# Tuning a minibinder against a Streptomyces transcriptional regulator

The starting design is a 68-residue minibinder that rests two helices against a mostly helical patch of its target, a helix-turn-helix transcriptional regulator from Streptomyces.

Starting binder: SYEEQVDEKFFDVMYTLPKYFGEYMTFEEGKEILFLVAKTLLKLDKKKLEEMVERVAKKALKEYKKNQ

Target, possibly a single domain of the protein: MAALTDHATRQLTLLGALVTQRRRALNFSSKEKAAEACGLSHVPYRNVEGGRPVSESTYAKIETRFGFEPGSCQAVLAGADSIKLTDGTELIAGGQISRPSFDEMTDALKQAITSAARLTAPNLTLGQTDELTDEVVKELQRRGILPSGS

Here is the predicted structure of the unmutated complex.
Amino acid sequence: MAALTDHATRQLTLLGALVTQRRRALNFSSKEKAAEACGLSHVPYRNVEGGRPVSESTYAKIETRFGFEPGSCQAVLAGADSIKLTDGTELIAGGQISRPSFDEMTDALKQAITSAARLTAPNLTLGQTDELTDEVVKELQRRGILPSGS
Amino acid sequence: SYEEQVDEKFFDVMYTLPKYFGEYMTFEEGKEILFLVAKTLLKLDKKKLEEMVERVAKKALKEYKKNQ
């Protein structure tokens, strides 16, 4: 049995949000219509938008119909934070995962770290505190909790 | 006291983790992140850092569960 980790679950949720966003951009009025356009039955399509794992062939059908570079869904599951479209543009999540954007989440963490630093290490500059925050963000990315978007 | 103020600041750091990332990280992963921050900011040996992280993380988790 393949072990699912918390960061794998995050990447599934991110992929679902990207697919939802693309469906809306392509002007499909329902998930059912999008599934039919992809050549999919309704359940596997809804699973993808719902952040649940599906077969590689299901991802490939979505990639084809939605204009994703082949393999983009698997790339997101492996840690990518966006999908490259075949027209050369990039699809980036607009906060569709029902939570604050990644910028809002990292800013809140940065503010808390800065407050602690002012008490415990008052000689740190703002730049040094930003470096600490960047180190934390990189660690979250390494663990798959945040996407790799640099 | 200074120690209590330090605990309060690191409580605030820890509390952001379940609040914003809790669907995505385990409690143990949150403690590891808190330890990274605390190790950088405090000049304490490993045992004292681990004790502070455990104390603060448990308090933050208790508060998070209370507010769900």

Along the binder's first helix, V13 and L17 cover the target's L109, A112 and I113, while F21 nestles among target residues M105, L140, I145 and L146. On the second helix, E32 forms a salt bridge with the target's R143, and L41 sits between the target's A116, A117 and L132.

All structures and binding changes here are computer predictions, with no laboratory measurement behind them. Each round makes swaps in the current lead, the best binder so far.

## Round 1

What happens with E to P at position 23 and T to R at position 40? Predicted affinity is higher, and this design becomes the current lead. Loop position 23 has no lasting contact with the target in either form. R40 keeps threonine's contact with target L132 and adds a salt bridge to target E135. That pairing is a plausible cause, though the swaps are not tested apart.

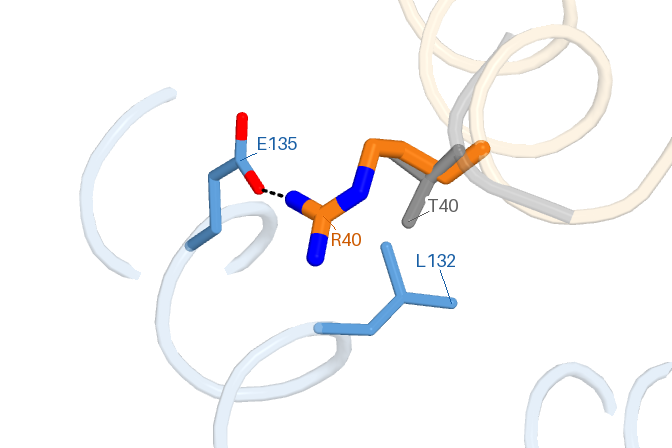
T to R at position 40 beside target L132 and E135, with the old side chain gray, the new one orange and target residues blue. Each close-up shows one of several predicted models, with close polar atoms joined by dashes; some don't hold up in repeat predictions, and the text doesn't count them.

## Round 2

How do E to Q at position 32 and L to S at position 41 fare? They are predicted to weaken binding and are dropped. Q32 trades the salt bridge with target R143 for a hydrogen bond. S41 hydrogen-bonds to target T120 but gives up leucine's nonpolar contacts with A116, A117 and L132. Either trade could be responsible.

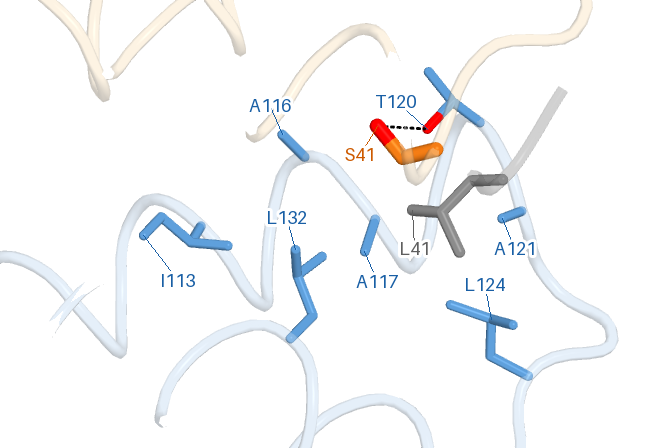
L to S at position 41, among target residues including A116, A117, T120 and L132.

## Round 3

Does D to V at position 12 make a difference? Predicted affinity is about the same, so D12 stays. Both side chains only graze target A112, which may be why removing the charge matters little.

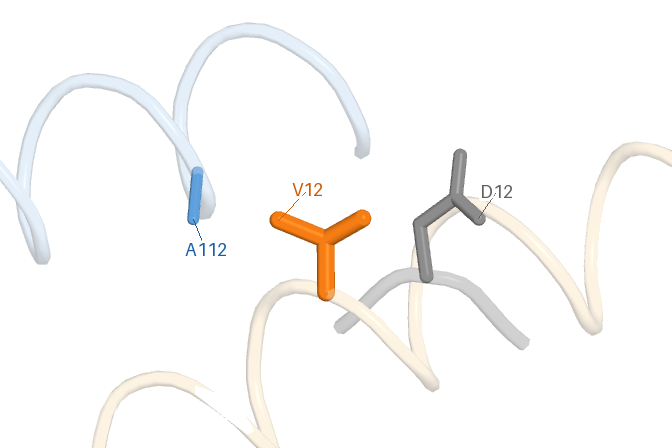
D to V at position 12, near target A112.

## Round 4

What follows from I to E at position 33 with R to H at position 40? The result is a large predicted loss. E33 gains a salt bridge to target R143, as does binder E29 to target R10, but E33 also puts a charge against the target's nonpolar L140. H40 loses the bridge to target E135. These costs may outweigh the new pairings.

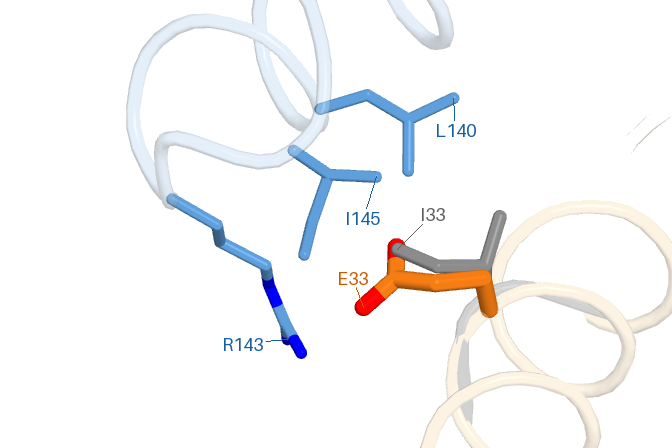
I to E at position 33 with target L140, R143 and I145, the old binder overlaid on the new pose.

## Round 5

What about L to V at position 41? Predicted affinity is lower. Valine still touches target A117 but no longer reaches A116 or L132, suggesting that a nonpolar side chain here also needs enough length.

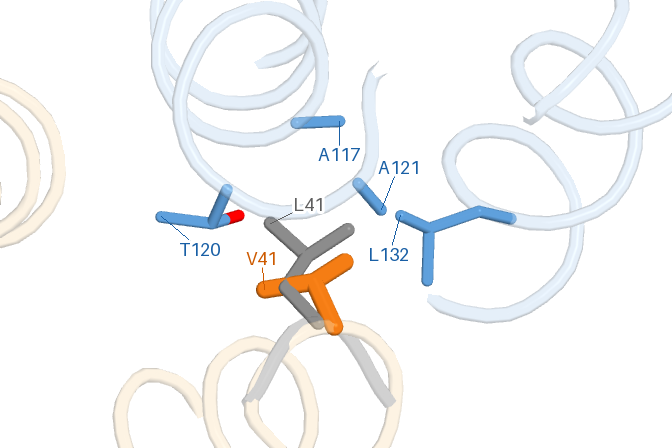
L to V at position 41, with target A117, T120, A121 and L132.

## Round 6

How does R to L at position 40 turn out? It is predicted to weaken binding greatly. Leucine keeps the contact with target L132 but cannot pair with E135. Arginine probably suits this spot because its long stem lies against a nonpolar residue while its charged tip reaches an acidic one.

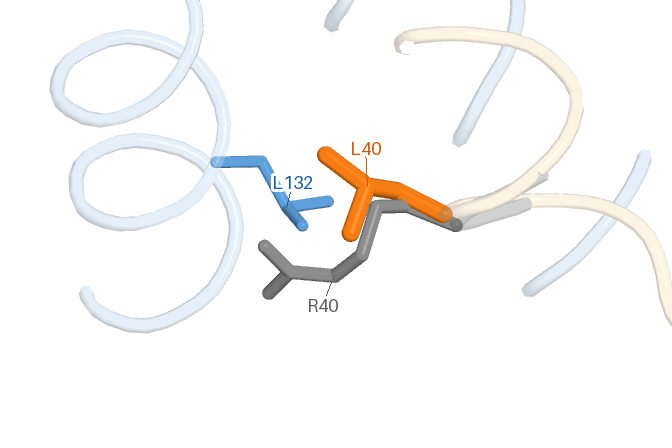
R to L at position 40, beside target L132.

## Round 7

What comes of V to L at position 6 and L to F at position 36? Predicted affinity hardly moves, and neither is kept. Position 6 shifts from target T120 to L119, while F36 spreads beyond target E139 to E135 and V136. Meanwhile, binder F21 and Y24 lose touch with target I145, so gains and losses may cancel.

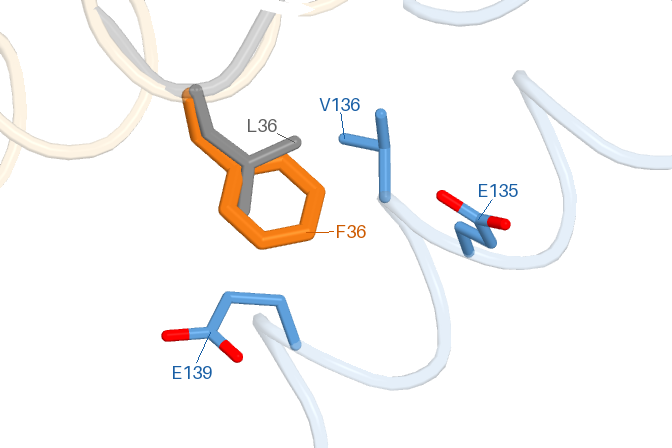
L to F at position 36, with target E135, V136 and E139.

## Round 8

What does L to W at position 41 do? It brings a large predicted loss. The binder can no longer be placed reliably, so its contacts cannot be read. Tryptophan may be too bulky for leucine's space between target A116, A117 and L132.

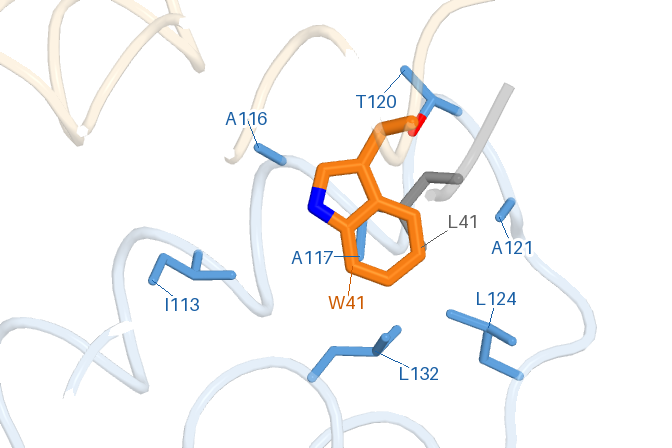
L to W at position 41, among target residues including A116, A117 and L132.

## Round 9

Where do K to T at position 9 and E to W at position 29 take the design? Predicted affinity is far lower. In the current lead, K9 hydrogen-bonds to target S115 and lies along A116 and L119, while binder E29 just brushes target R143 and I145. The variant's pose is too uncertain to show what replaces these contacts or which swap is to blame.

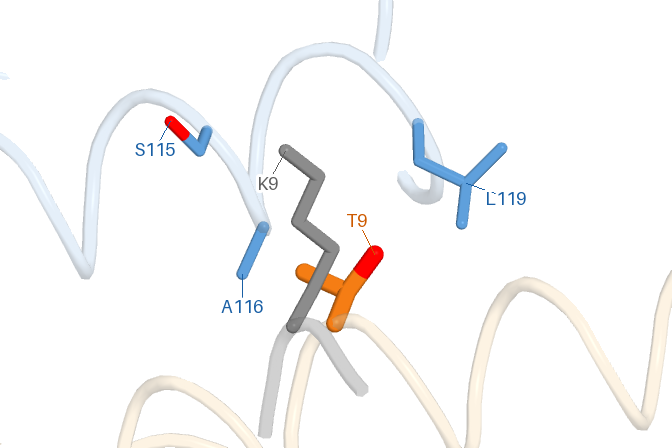
K to T at position 9, with target S115, A116 and L119.

## Round 10

How does the binder respond to L to F at position 41? Binding is predicted to weaken sharply. The ring reaches target I113 and keeps A117 and L132, but loses A116. With valine and tryptophan also faring poorly, this pocket seems to select for leucine's size and shape.

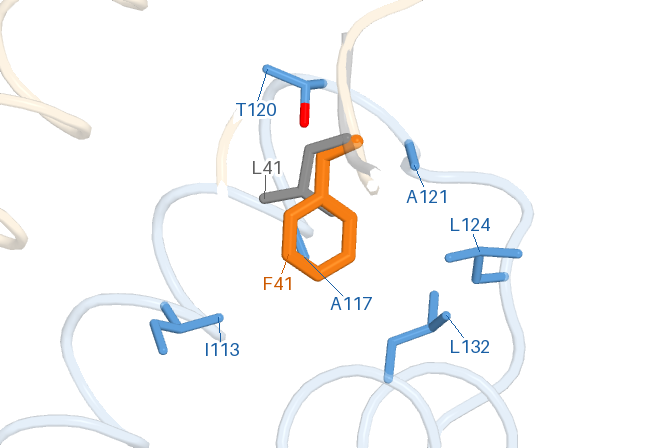
L to F at position 41, among target residues including I113, A117 and L132.

## Round 11

What is the effect of P to L at position 18? It gives a large predicted gain, and the design becomes the current lead. Neither residue makes steady contact with the target, and the only addition is binder Y24 meeting target M105, so contacts explain little. Proline lacks the backbone NH that helices use for hydrogen bonding, and replacing it may steady the first helix.

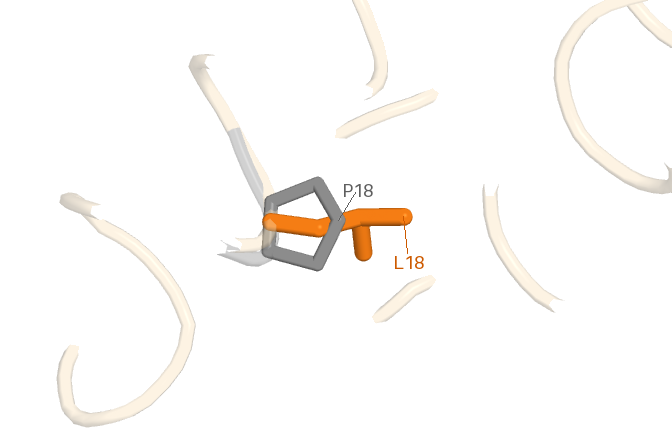
P to L at position 18, with no target residue near enough to draw.

## Round 12

What if Y to Q at position 24 accompanies L to F at position 41? Predicted affinity is much lower. Q24 keeps target I145 but loses M105, while F41 adds target I113 and L124 to leucine's contacts. Phenylalanine's earlier result makes it a suspect: touching more residues need not mean fitting better.

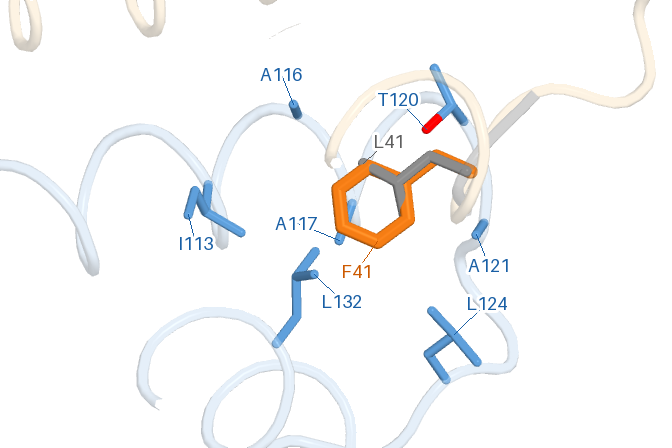
L to F at position 41, among target residues including I113, A116, L124 and L132.

## Round 13

Does V to M at position 13 change anything? Predicted binding is essentially level, so valine stays. Methionine touches the same target residues, A112 and I113. Binder F10, T16 and F21 lose their respective contacts with target A116, L109 and I145, apparently at little net cost.

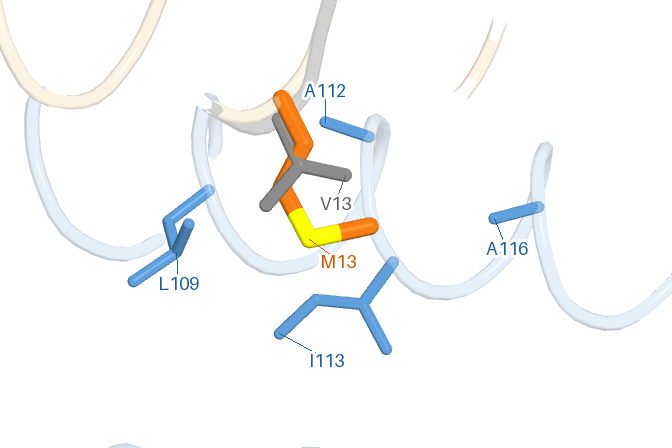
V to M at position 13, with target L109, A112, I113 and A116.

## Round 14

How do Y to L at position 2 and K to I at position 9 play out? There is no clear predicted gain or loss, and the current lead stands. L2 lets go of target L119. I9 forfeits the hydrogen bond to target S115 but rests against A116, L119 and T120, so nonpolar contact may compensate.

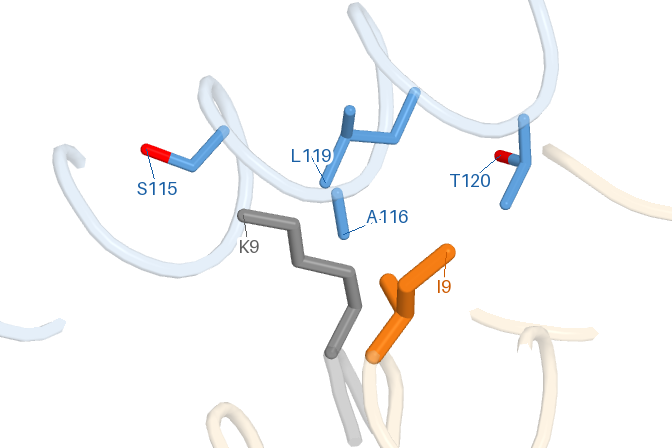
K to I at position 9, with target S115, A116, L119 and T120.

## Round 15

What does V to I at position 37 bring? Predicted affinity is nearly unchanged, and the swap is set aside. Isoleucine keeps target I113 and also reaches V136, while binder E32 sits less snugly against target R143. There seems to be room for the extra carbon, but no reward.

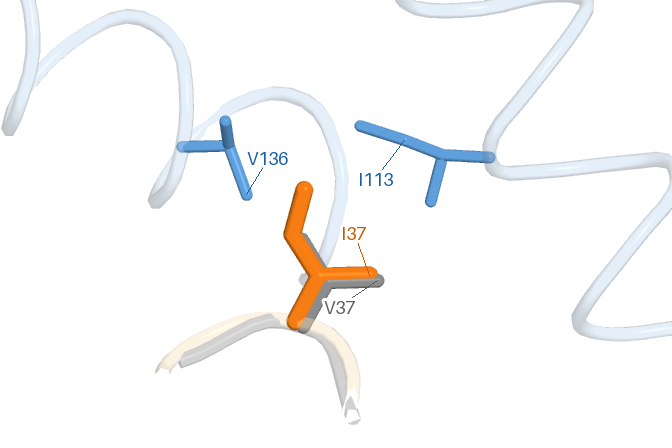
V to I at position 37, with target I113 and V136.

## Round 16

What results from V to K at position 6 and E to W at position 29? Together they give a predicted loss. V6 rests on target T120, whereas K6 only skims L119 and T120, and binder F10 loses target A116. W29 adds target R143 to its contact with I145. A looser first helix may be the cause, but neither swap is isolated.

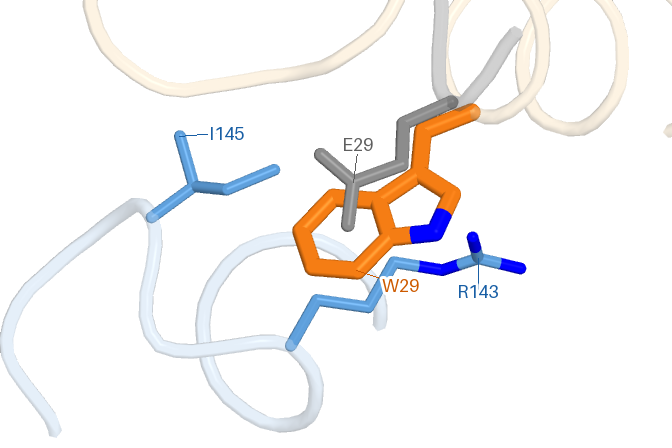
E to W at position 29, beside target R143 and I145.

## Round 17

Do D to N at position 12 and E to D at position 29 shift the balance? Predicted affinity holds about steady, and neither carries forward. N12 remains at the fringe of target A112. D29 keeps target I145 and forms a salt bridge with R143, perhaps adding little because binder E32 already pairs with that arginine.

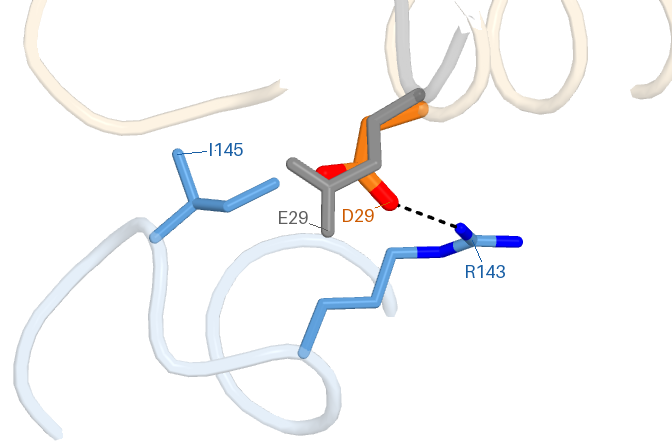
E to D at position 29, beside target R143 and I145.

## Round 18

How about L to S at position 17 with Y to T at position 24? The pair is predicted to weaken binding. Serine scarcely reaches target L109, which leucine covers. T24 hydrogen-bonds to the backbone of target I145 but leaves M105. Both small polar residues give up nonpolar contact, a likely cost.

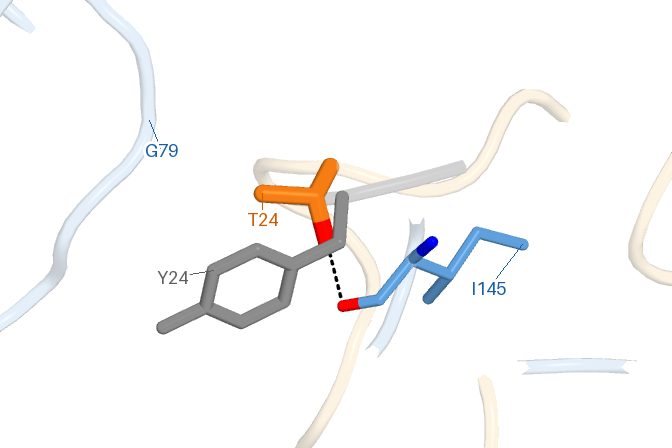
Y to T at position 24, with target G79 and I145.

## Round 19

What happens with M to I at position 25 and E to W at position 32? Predicted affinity is lower. I25 preserves the contact with target I145. W32 lies against target E139 and R143 without a salt bridge, and binder I33 and L36 both lose target E139. The changes around position 32 look the likelier cause, though the swaps come together.

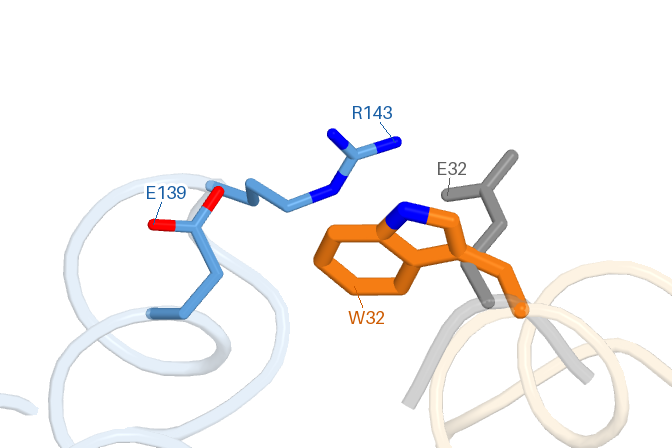
E to W at position 32, beside target E139 and R143.

## What the target wants

The best design comes from round 11 and has far higher predicted affinity than the start, with a confidently modelled interface. It carries P to L at position 18, E to P at position 23 and T to R at position 40.

Final binder: SYEEQVDEKFFDVMYTLLKYFGPYMTFEEGKEILFLVAKRLLKLDKKKLEEMVERVAKKALKEYKKNQ

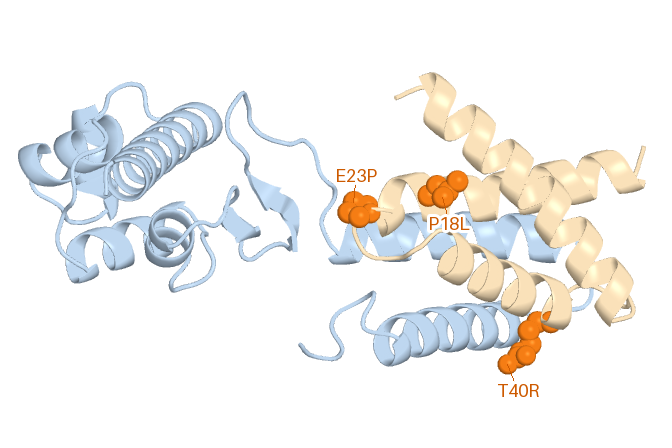
The final complex, with the target pale blue, the binder pale orange and side chains that differ from the start as orange spheres.

The predictions favor a nonpolar binder face, built from V13, L17, F21, Y24, I33, V37 and L41, over the target's hydrophobic patch. Position 41 appears especially demanding, with leucine beating both smaller and larger replacements. Beside this face, the predictions favor complementary charges: binder R40 for target E135 and, less certainly, binder E32 for target R143. They also prefer leucine to proline at position 18, inside the first helix.

Binder positions 12, 13 and 37 tolerate the alternatives tried, without predicted benefit. The changes to avoid are aromatic rings at position 41, removal of the arginine at position 40 and, judging from paired swaps, polar or charged replacements for L17 and I33.